# Substitutions in an antibody Fv against a DUF2285 domain-containing protein

A glutamine in a loop near the C-terminus of the target, a DUF2285 domain-containing protein, lay within reach of both chains of the starting antibody Fv. Every structure and binding outcome below came from computation, and none from measurement.

Target sequence: MTRAEADALKWLFDHGGDGVFAGRDHQVLLARGETAPFMRSTWNALARLGRVEFYGKRRLRILQPERT

Starting Fv: VH: QVQLLESGGKLVKPGGSLRLSCAASGFTFSKYGMIWIRQAPGKGLEWISYISRDSDKIIYADSLMGRFTISRDNAKNSLYLQMNSLRTEDTAVYYCARTKRDREPEGGGENSFRHWGQGTLVTVSS VL: DIVMTQSPLSLPVTPGEPASISCRSSQSLVYEDFMSVLEWYLQKPGQSPQLLIYLAKLRASGVPDRFSGSGSGTDFTLKISRVEAEDAGVYYCMQNVKRPLTFGGGTKVEIK

The predicted pose of the binder on its target:
């Protein structure tokens, strides 16, 4: 996990753990009425790591971490 | 919409065997891990077992290892719990629940249990 | 095994009043510094359990904002700001940090 990915995860956690992509091309995540200062590619990377999931129409939420 | 329906619960005598089923619909069953959780009458919840999407990772609560076997048939969208050597303390409502979607080759992470079946009652009594 | 202890065991509440439920774990539930892997479930009479809160503080989809979770490490609280009749049932905390996954003993919320 990169520093940017860790920062994005904490930001989303601090904003309720659930957001929606908005704007013309749906690249901007909003949570609790605030714009996340992270690129869509950061959220895609977190999803590949299993730390967030895309769901519904343009929504994103935090998942609990996986344990092995 | 996600639906899970447990079945097979009935009265059995101690030492007997019983197979529970959980029928899944409304999602791609083969992409998700599954669990069994039970609740004895008037008691709290107890996690029992986990199975990954491809059955390549299976975990049991230590107290139940050796007597219960979890399995799945992805072609039939079904989860199973084979229960052998039943004891009176196994009397409970048994729930199946869906975990998060497994996407990695080493998937099977557990997640919050957002989708539960309605439960099926198993009674073990003489 | 991580032991989860809830209090109170029973909580009668007048509709419209706040309610507070405590959960304590025998070991720290912290994962990656700021996350505690503690979940709250409600089991309404005759129903299967439903997820309310995960990671100690995050509301699950569709859960009303009168429900809030707080706490970190070993000491956690679920609050209902104004209890409604539909909130009656048994509330369970669960730790999801270490196998076996373990639940608290439950808190029965009754509407007076």
């Amino acid at each position: 996990m990169t520093r940017a990915e860790a920062d994005a995860l904490k930001w989303l956690f601090d904003h309720g753990g659930d957001g929606v992509f908005a704007g013309r091309d749906h690249q901007v995540l909003l949570a609790r009425g605030e714009t996340a200062p992270f690129m869509r590619s950061t959220w895609n990377a977190l999803a590949r790591l299993g730390r967030v999931e895309f769901y519904g129409k343009r929504r994103l939420r935090i998942l609990q971490p996986e344990r092995t | 919409q996600v639906q899970l329906l447990e079945s097979g619960g009935k009265l059995v005598k101690p030492g007997g065997s019983l197979r529970l089923s959980c029928a899944a619909s409304g999602f791609t069953f083969s992409k998700y891990g599954m669990i069994w959780i039970r609740q004895a009458p008037g008691k709290g919840l107890e996690w029992i077992s986990y199975i990954s999407r491809d059955s390549d990772k299976i975990i049991y609560a230590d107290s139940l290892m050796g007597r219960f076997t979890i399995s799945r048939d992805n072609a039939k969208n079904s989860l199973y719990l084979q229960m052998n050597s039943l004891r009176t303390e196994d009397t409970a409502v048994y729930y199946c629940a869906r975990t998060k979607r497994d996407r990695e080759p080493e998937g099977g992470g557990e997640n919050s249990f957002r989708h539960w079946g309605q439960g099926t009652l198993v009674t073990v009594s003489s | 095994d991580i032991v989860m202890t809830q209090s109170p065991l029973s909580l009668p509440v007048t509709p419209g009043e706040p309610a507070s439920i405590s959960c304590r774990s025998s070991q720290s539930l912290v994962y990656e510094d700021f996350m505690s892997v503690l979940e709250w479930y409600l089991q309404k009479p005759g129903q299967s359990p439903q997820l309310l809160i995960y990671l100690a503080k995050l509301r699950a989809s569709g859960v009303p904002d009168r429900f809030s979770g707080s706490g970190s490490g070993t000491d956690f609280t679920l609050k209902i700001s104004r209890v409604e009749a539909e909130d009656a049932g048994v509330y369970y905390c669960m730790q999801n940090v270490k196998r076996p996954l373990t639940f608290g003993g439950g808190t029965k919320v009754e509407i007076k």

Numbering is sequential along each chain. Binder residues are marked VH or VL, and unmarked residues are the target's.

At the start, the glutamine, Gln64, touched VH Asn111 and VL Val37, Leu55 and Asn96. VL Phe34, Met35, Lys57 and Leu58 surrounded the helix residue Phe13. Each round was compared with the template, the best design so far, and only improvements were carried forward.

## Round 1: VH Lys100 to Pro and VH Ser112 to Asn

Per the run, this pair appeared to boost predicted binding, and it became the template. VH Pro100 gave up the lysine's salt bridge to Glu66 but packed against Gln64 and Glu66. VH Asn112 hydrogen-bonded to Glu53, whereas the serine had only grazed Gln64. The pose shifted, and VH Phe113 settled against Arg61 and Gln64. Proline's rigidity may have helped shape CDR-H3.

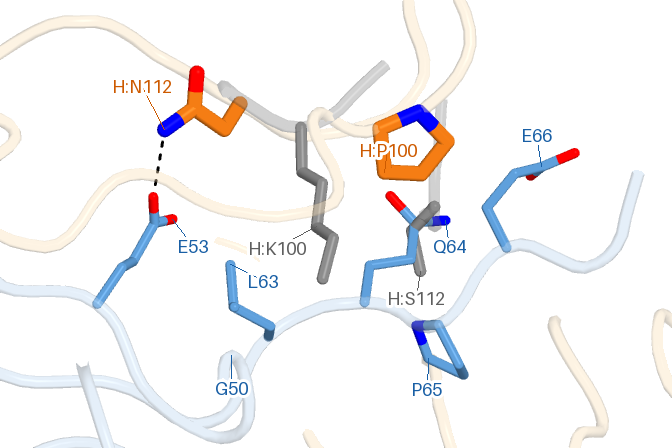
VH Lys100 to Pro and VH Ser112 to Asn near Glu53, Gln64 and Glu66, with old side chains gray, new ones orange and target residues blue. Dashes in these pictures mark polar contacts in a single prediction; the text counts only contacts that most of the models share.

## Round 2: VH Gly109 to Lys and VH Phe113 to Leu

Computed for these substitutions: weaker binding to the target. VH Lys109 merely brushed Arg61, while VH Leu113 kept Gln64 but lost the ring's packing on Arg61. The VH Asn112 bond to Glu53 also went. A flat aromatic face may suit that arginine better than a branched side chain.

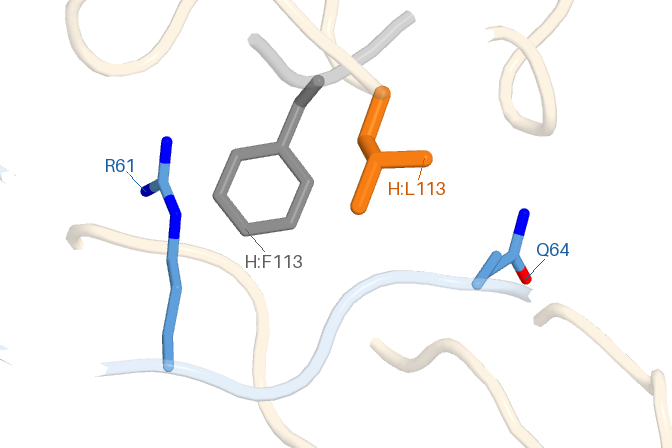
VH Phe113 to Leu, with Arg61 and Gln64.

## Round 3: VL Glu39 to Gln and VL Lys57 to Trp

Following these substitutions, the binder was predicted to bind less tightly. VL Gln39 preserved the hydrogen bond to Gln64, and VL Trp57 reached beyond Phe13 to Asp14, Gly16 and Arg32. However, VH Pro100 left Gln64 and VH Asn112 left Glu53, so the broader VL contact may have come at the expense of CDR-H3.

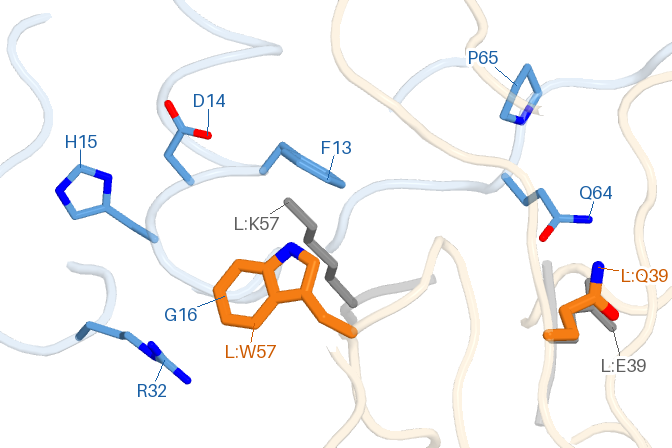
VL Lys57 to Trp and VL Glu39 to Gln, with Phe13, Asp14, Gly16, Arg32 and Gln64.

## Round 4: VH Gly107 to Pro and VL Val97 to Gln

Per the run, the pair appeared to strengthen predicted binding, and both were kept. VH Pro107 made no lasting contact, where glycine had grazed Phe54. VL Gln97 retained valine's backbone hydrogen bond to Arg67. The contacts did not explain the gain, though a stiffer CDR-H3 was one possibility.

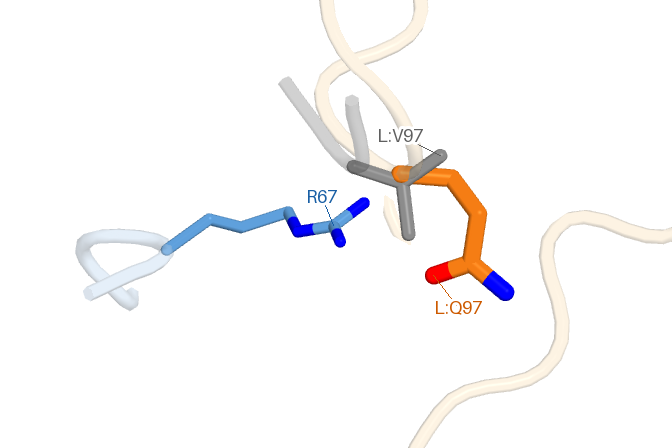
VL Val97 to Gln, with Arg67.

## Round 5: VH Thr99 to Gln and VH Asn112 to Arg

Computed for this pair: tighter binding, which made it the template. VH Gln99 lost threonine's hydrogen bond to Glu66, and VH Arg112 traded the Glu53 bond for packing on Leu63. VH Asp102 came to rest on Leu63 and Pro65, and VH Arg103 approached Arg51 despite their like charges. Better seating of CDR-H3 apparently outweighed the lost bonds.

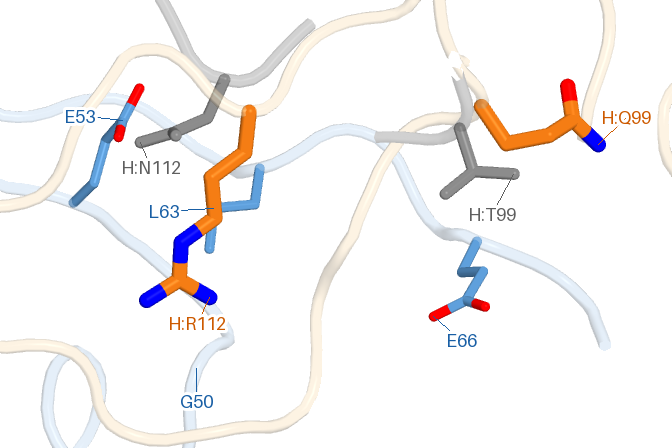
VH Asn112 to Arg and VH Thr99 to Gln, with Glu53, Leu63 and Glu66.

## Round 6: VH Arg103 to Gln and VL Tyr54 to Ile

Following these changes, the binder was expected to bind far less tightly. VH Arg103 had packed on Arg51 and formed a backbone-to-backbone hydrogen bond with Gly50; glutamine did neither. At the framework position, VL Ile54 kept Gln64 but lost tyrosine's packing on Ile62 and, lacking a hydroxyl, its bond to that residue's backbone. Either loss could have mattered.

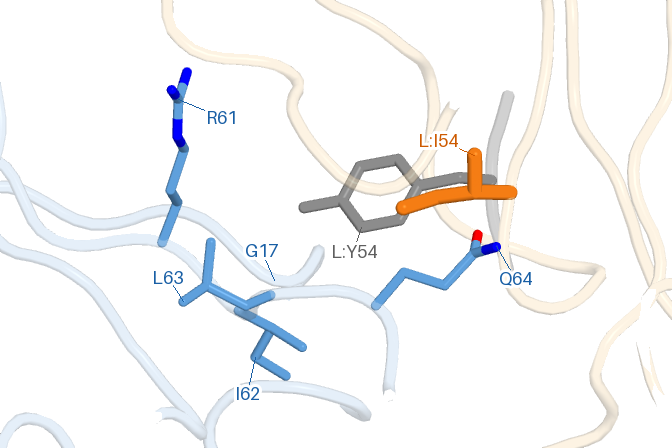
VL Tyr54 to Ile, with Ile62 and Gln64.

## Round 7: VH Pro100 to Lys and VL Glu32 to Ile

Per the run, these substitutions appeared to compromise predicted binding severely. VH Lys100 touched Glu66 instead of Gln64 and Pro65. VL Ile32, being uncharged, forfeited the salt bridge to Arg51 and only grazed Leu9. VH Arg103 also lost its Gly50 bond, suggesting a wider disturbance.

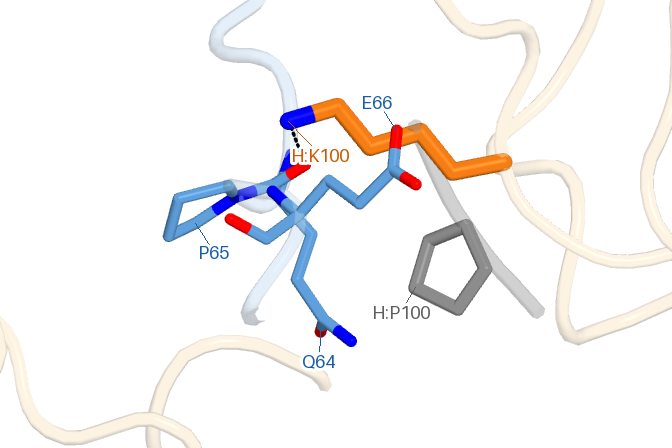
VH Pro100 to Lys, with Gln64, Pro65 and Glu66.

## Round 8: VH Pro100 to Gly and VH Phe113 to Tyr

Computed for these changes: much weaker binding. VH Gly100 scarcely reached Gln64 and left Pro65. VH Tyr113 gained a hydrogen bond to Arg61 but stopped packing on Gln64, and VH Arg103 parted from Gly50 and Arg51. Flexible glycine may have loosened the loop.

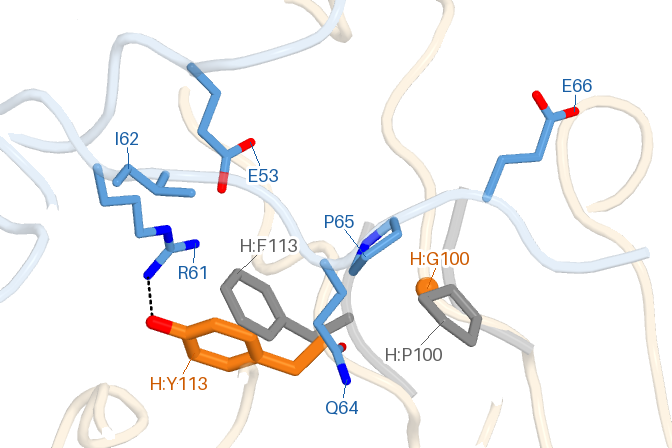
VH Phe113 to Tyr and VH Pro100 to Gly, with Arg61, Gln64 and Pro65.

## Round 9: VH Arg114 to Thr and VL Arg99 to Asn

Following this pair, the modelled binder held the target far less tightly. VH Thr114 lost arginine's backbone hydrogen bond to Gln64, and VL Asn99 exchanged packing on Thr68 for a bond to Arg67. VH Arg103 left Gly50 and formed a salt bridge with Glu66, which evidently did not compensate.

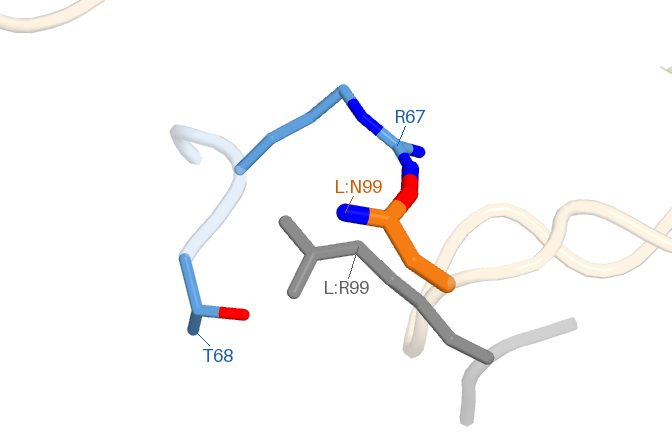
VL Arg99 to Asn, with Arg67 and Thr68.

## Round 10: VH Pro100 to Phe and VH Arg101 to Ser

Per the run, the pair appeared to cut predicted binding sharply. VH Phe100 kept Gln64 but not Pro65, and VH Ser101 lost arginine's faint contacts. VH Asp102 left Leu63, and the Gly50 bond broke. Hydrophobic bulk seemed no replacement for proline's backbone constraint.

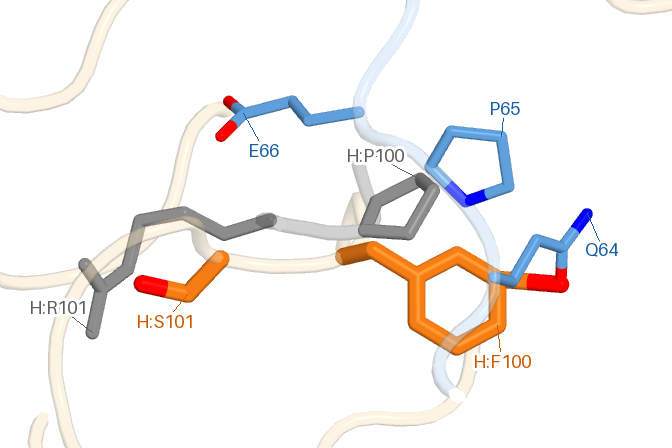
VH Pro100 to Phe and VH Arg101 to Ser, with Gln64, Pro65 and Glu66.

## Round 11: VH Pro105 to Glu and VH Asn111 to Met

Computed for this pair: far weaker binding. VH Pro105 had only skimmed Arg48, and glutamate made no stable contact. VH Met111, like asparagine, just brushed Arg61. Yet VH Arg103 withdrew from Gly50 and Arg51, suggesting an indirect effect on loop shape.

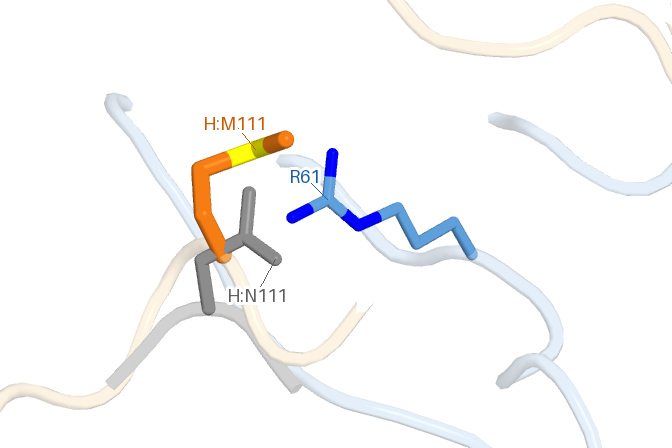
VH Asn111 to Met, with Arg61.

## Round 12: VL Tyr54 to Met and VL Lys57 to Trp

Following these substitutions, the binder was predicted to bind much less tightly. The original residues had contacted Ile62, Gln64 and Phe13, but the variant could not be placed reliably, so its contacts were unknown. Methionine could not have supplied tyrosine's hydroxyl.

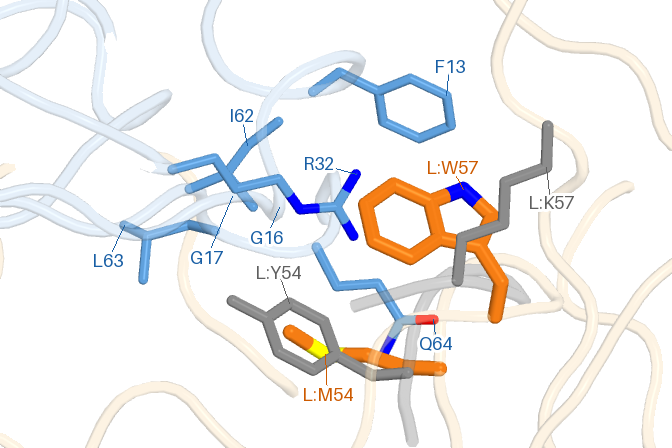
VL Tyr54 to Met and VL Lys57 to Trp, with Phe13, Ile62 and Gln64.

## Round 13: VL Tyr54 to Trp and VL Arg99 to Lys

Per the run, these changes appeared to weaken predicted binding greatly. VL Trp54 packed along Ile62, Leu63 and Gln64 without bonding to the Ile62 backbone, and VL Lys99 lost Thr68. The pose shifted, perhaps to fit the larger ring, and the Gly50 bond disappeared.

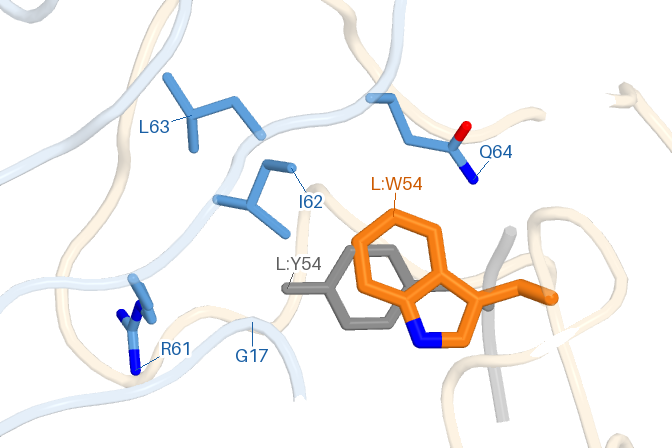
VL Tyr54 to Trp, with Ile62, Leu63 and Gln64.

## Round 14: VH Asp102 to Pro and VL Arg99 to Tyr

Computed for these substitutions: much weaker binding. VH Asp102 had packed on Leu63 and Pro65 and hydrogen-bonded to the Glu66 backbone, despite the like charge. Proline only packed on Glu66, and VL Tyr99 left Thr68 to graze Arg67. The Gly50 bond went too, so added rigidity here may have distorted the loop.

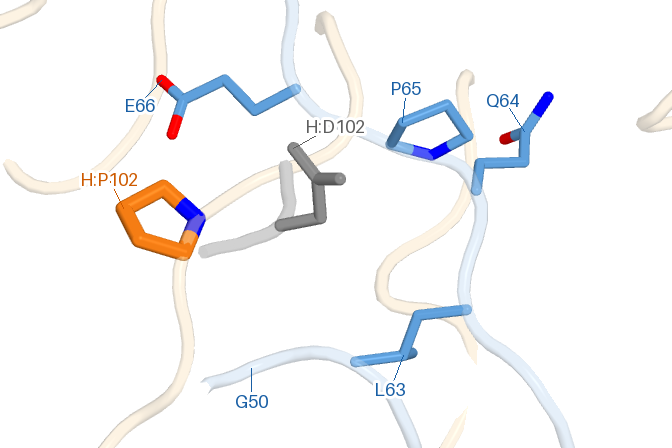
VH Asp102 to Pro, with Leu63, Pro65 and Glu66.

## Round 15: VL Tyr54 to Arg and VL Asn96 to Ser

Following this pair, the binder was expected to bind far less tightly. VL Arg54 kept the bond to the Ile62 backbone but lost the ring's packing. The shorter VL Ser96 retained its backbone bond to Arg67 but lost packing there and the bond to the Glu66 backbone. The Gly50 bond was again absent. Keeping the Ile62 bond was evidently not enough.

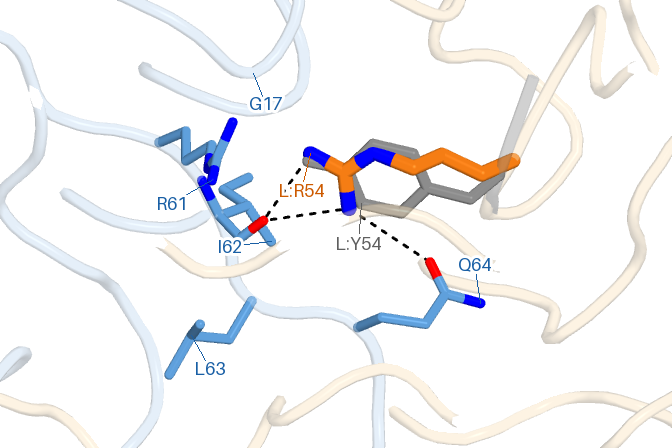
VL Tyr54 to Arg, with Ile62 and Gln64.

## The final design

The round 5 template was the best overall, with a confidently modelled interface and far stronger predicted binding than the start. It carried VH Gln99, Pro100, Pro107 and Arg112, plus VL Gln97.

Final Fv: VH: QVQLLESGGKLVKPGGSLRLSCAASGFTFSKYGMIWIRQAPGKGLEWISYISRDSDKIIYADSLMGRFTISRDNAKNSLYLQMNSLRTEDTAVYYCARQPRDREPEPGGENRFRHWGQGTLVTVSS VL: DIVMTQSPLSLPVTPGEPASISCRSSQSLVYEDFMSVLEWYLQKPGQSPQLLIYLAKLRASGVPDRFSGSGSGTDFTLKISRVEAEDAGVYYCMQNQKRPLTFGGGTKVEIK

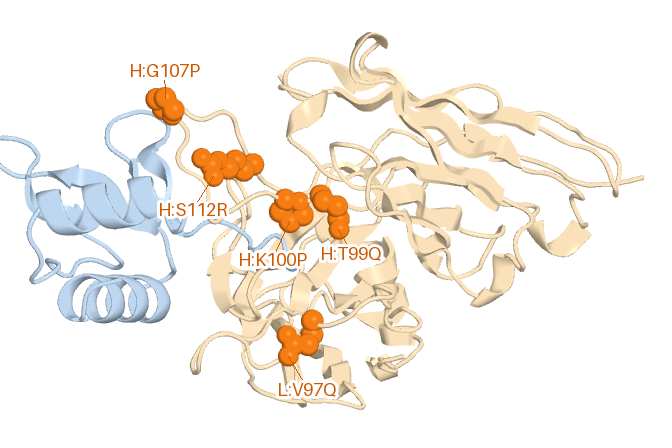
The final complex, with the target pale blue, the binder pale orange and side chains that differ from the start as orange spheres.

## What this target wants from a binder

Every round changed two residues, so individual preferences remain inferences. The predictions favored a grip along Arg61 to Thr68 that combined packing with hydrogen bonds to the target's backbone. VL Tyr54 offered both, which none of its four replacements did. Polar VL Glu39, Asn96 and Gln97 bonded to Gln64, Glu66 and Arg67, and the long VL Arg99 reached Thr68. Hydrophobic VL Phe34, Met35 and Leu58 covered Phe13, while acidic VL Glu32 paired with Arg51.

In CDR-H3, the predictions favored rigid VH Pro100 against Gln64 and Pro65, VH Asp102 bonded to the Glu66 backbone, VH Arg112 along Leu63, aromatic VH Phe113 between Arg61 and Gln64, and VH Arg114 bonded through its backbone to Gln64. The backbone bond from VH Arg103 to Gly50 vanished in every large setback that yielded a pose, making it a useful marker, though not a proven cause.

The predictions argued against replacing VL Tyr54, VL Arg99 or VH Pro100, placing tryptophan at VL position 57, or pursuing extra contacts and tidier charge pairing at the cost of CDR-H3's fit.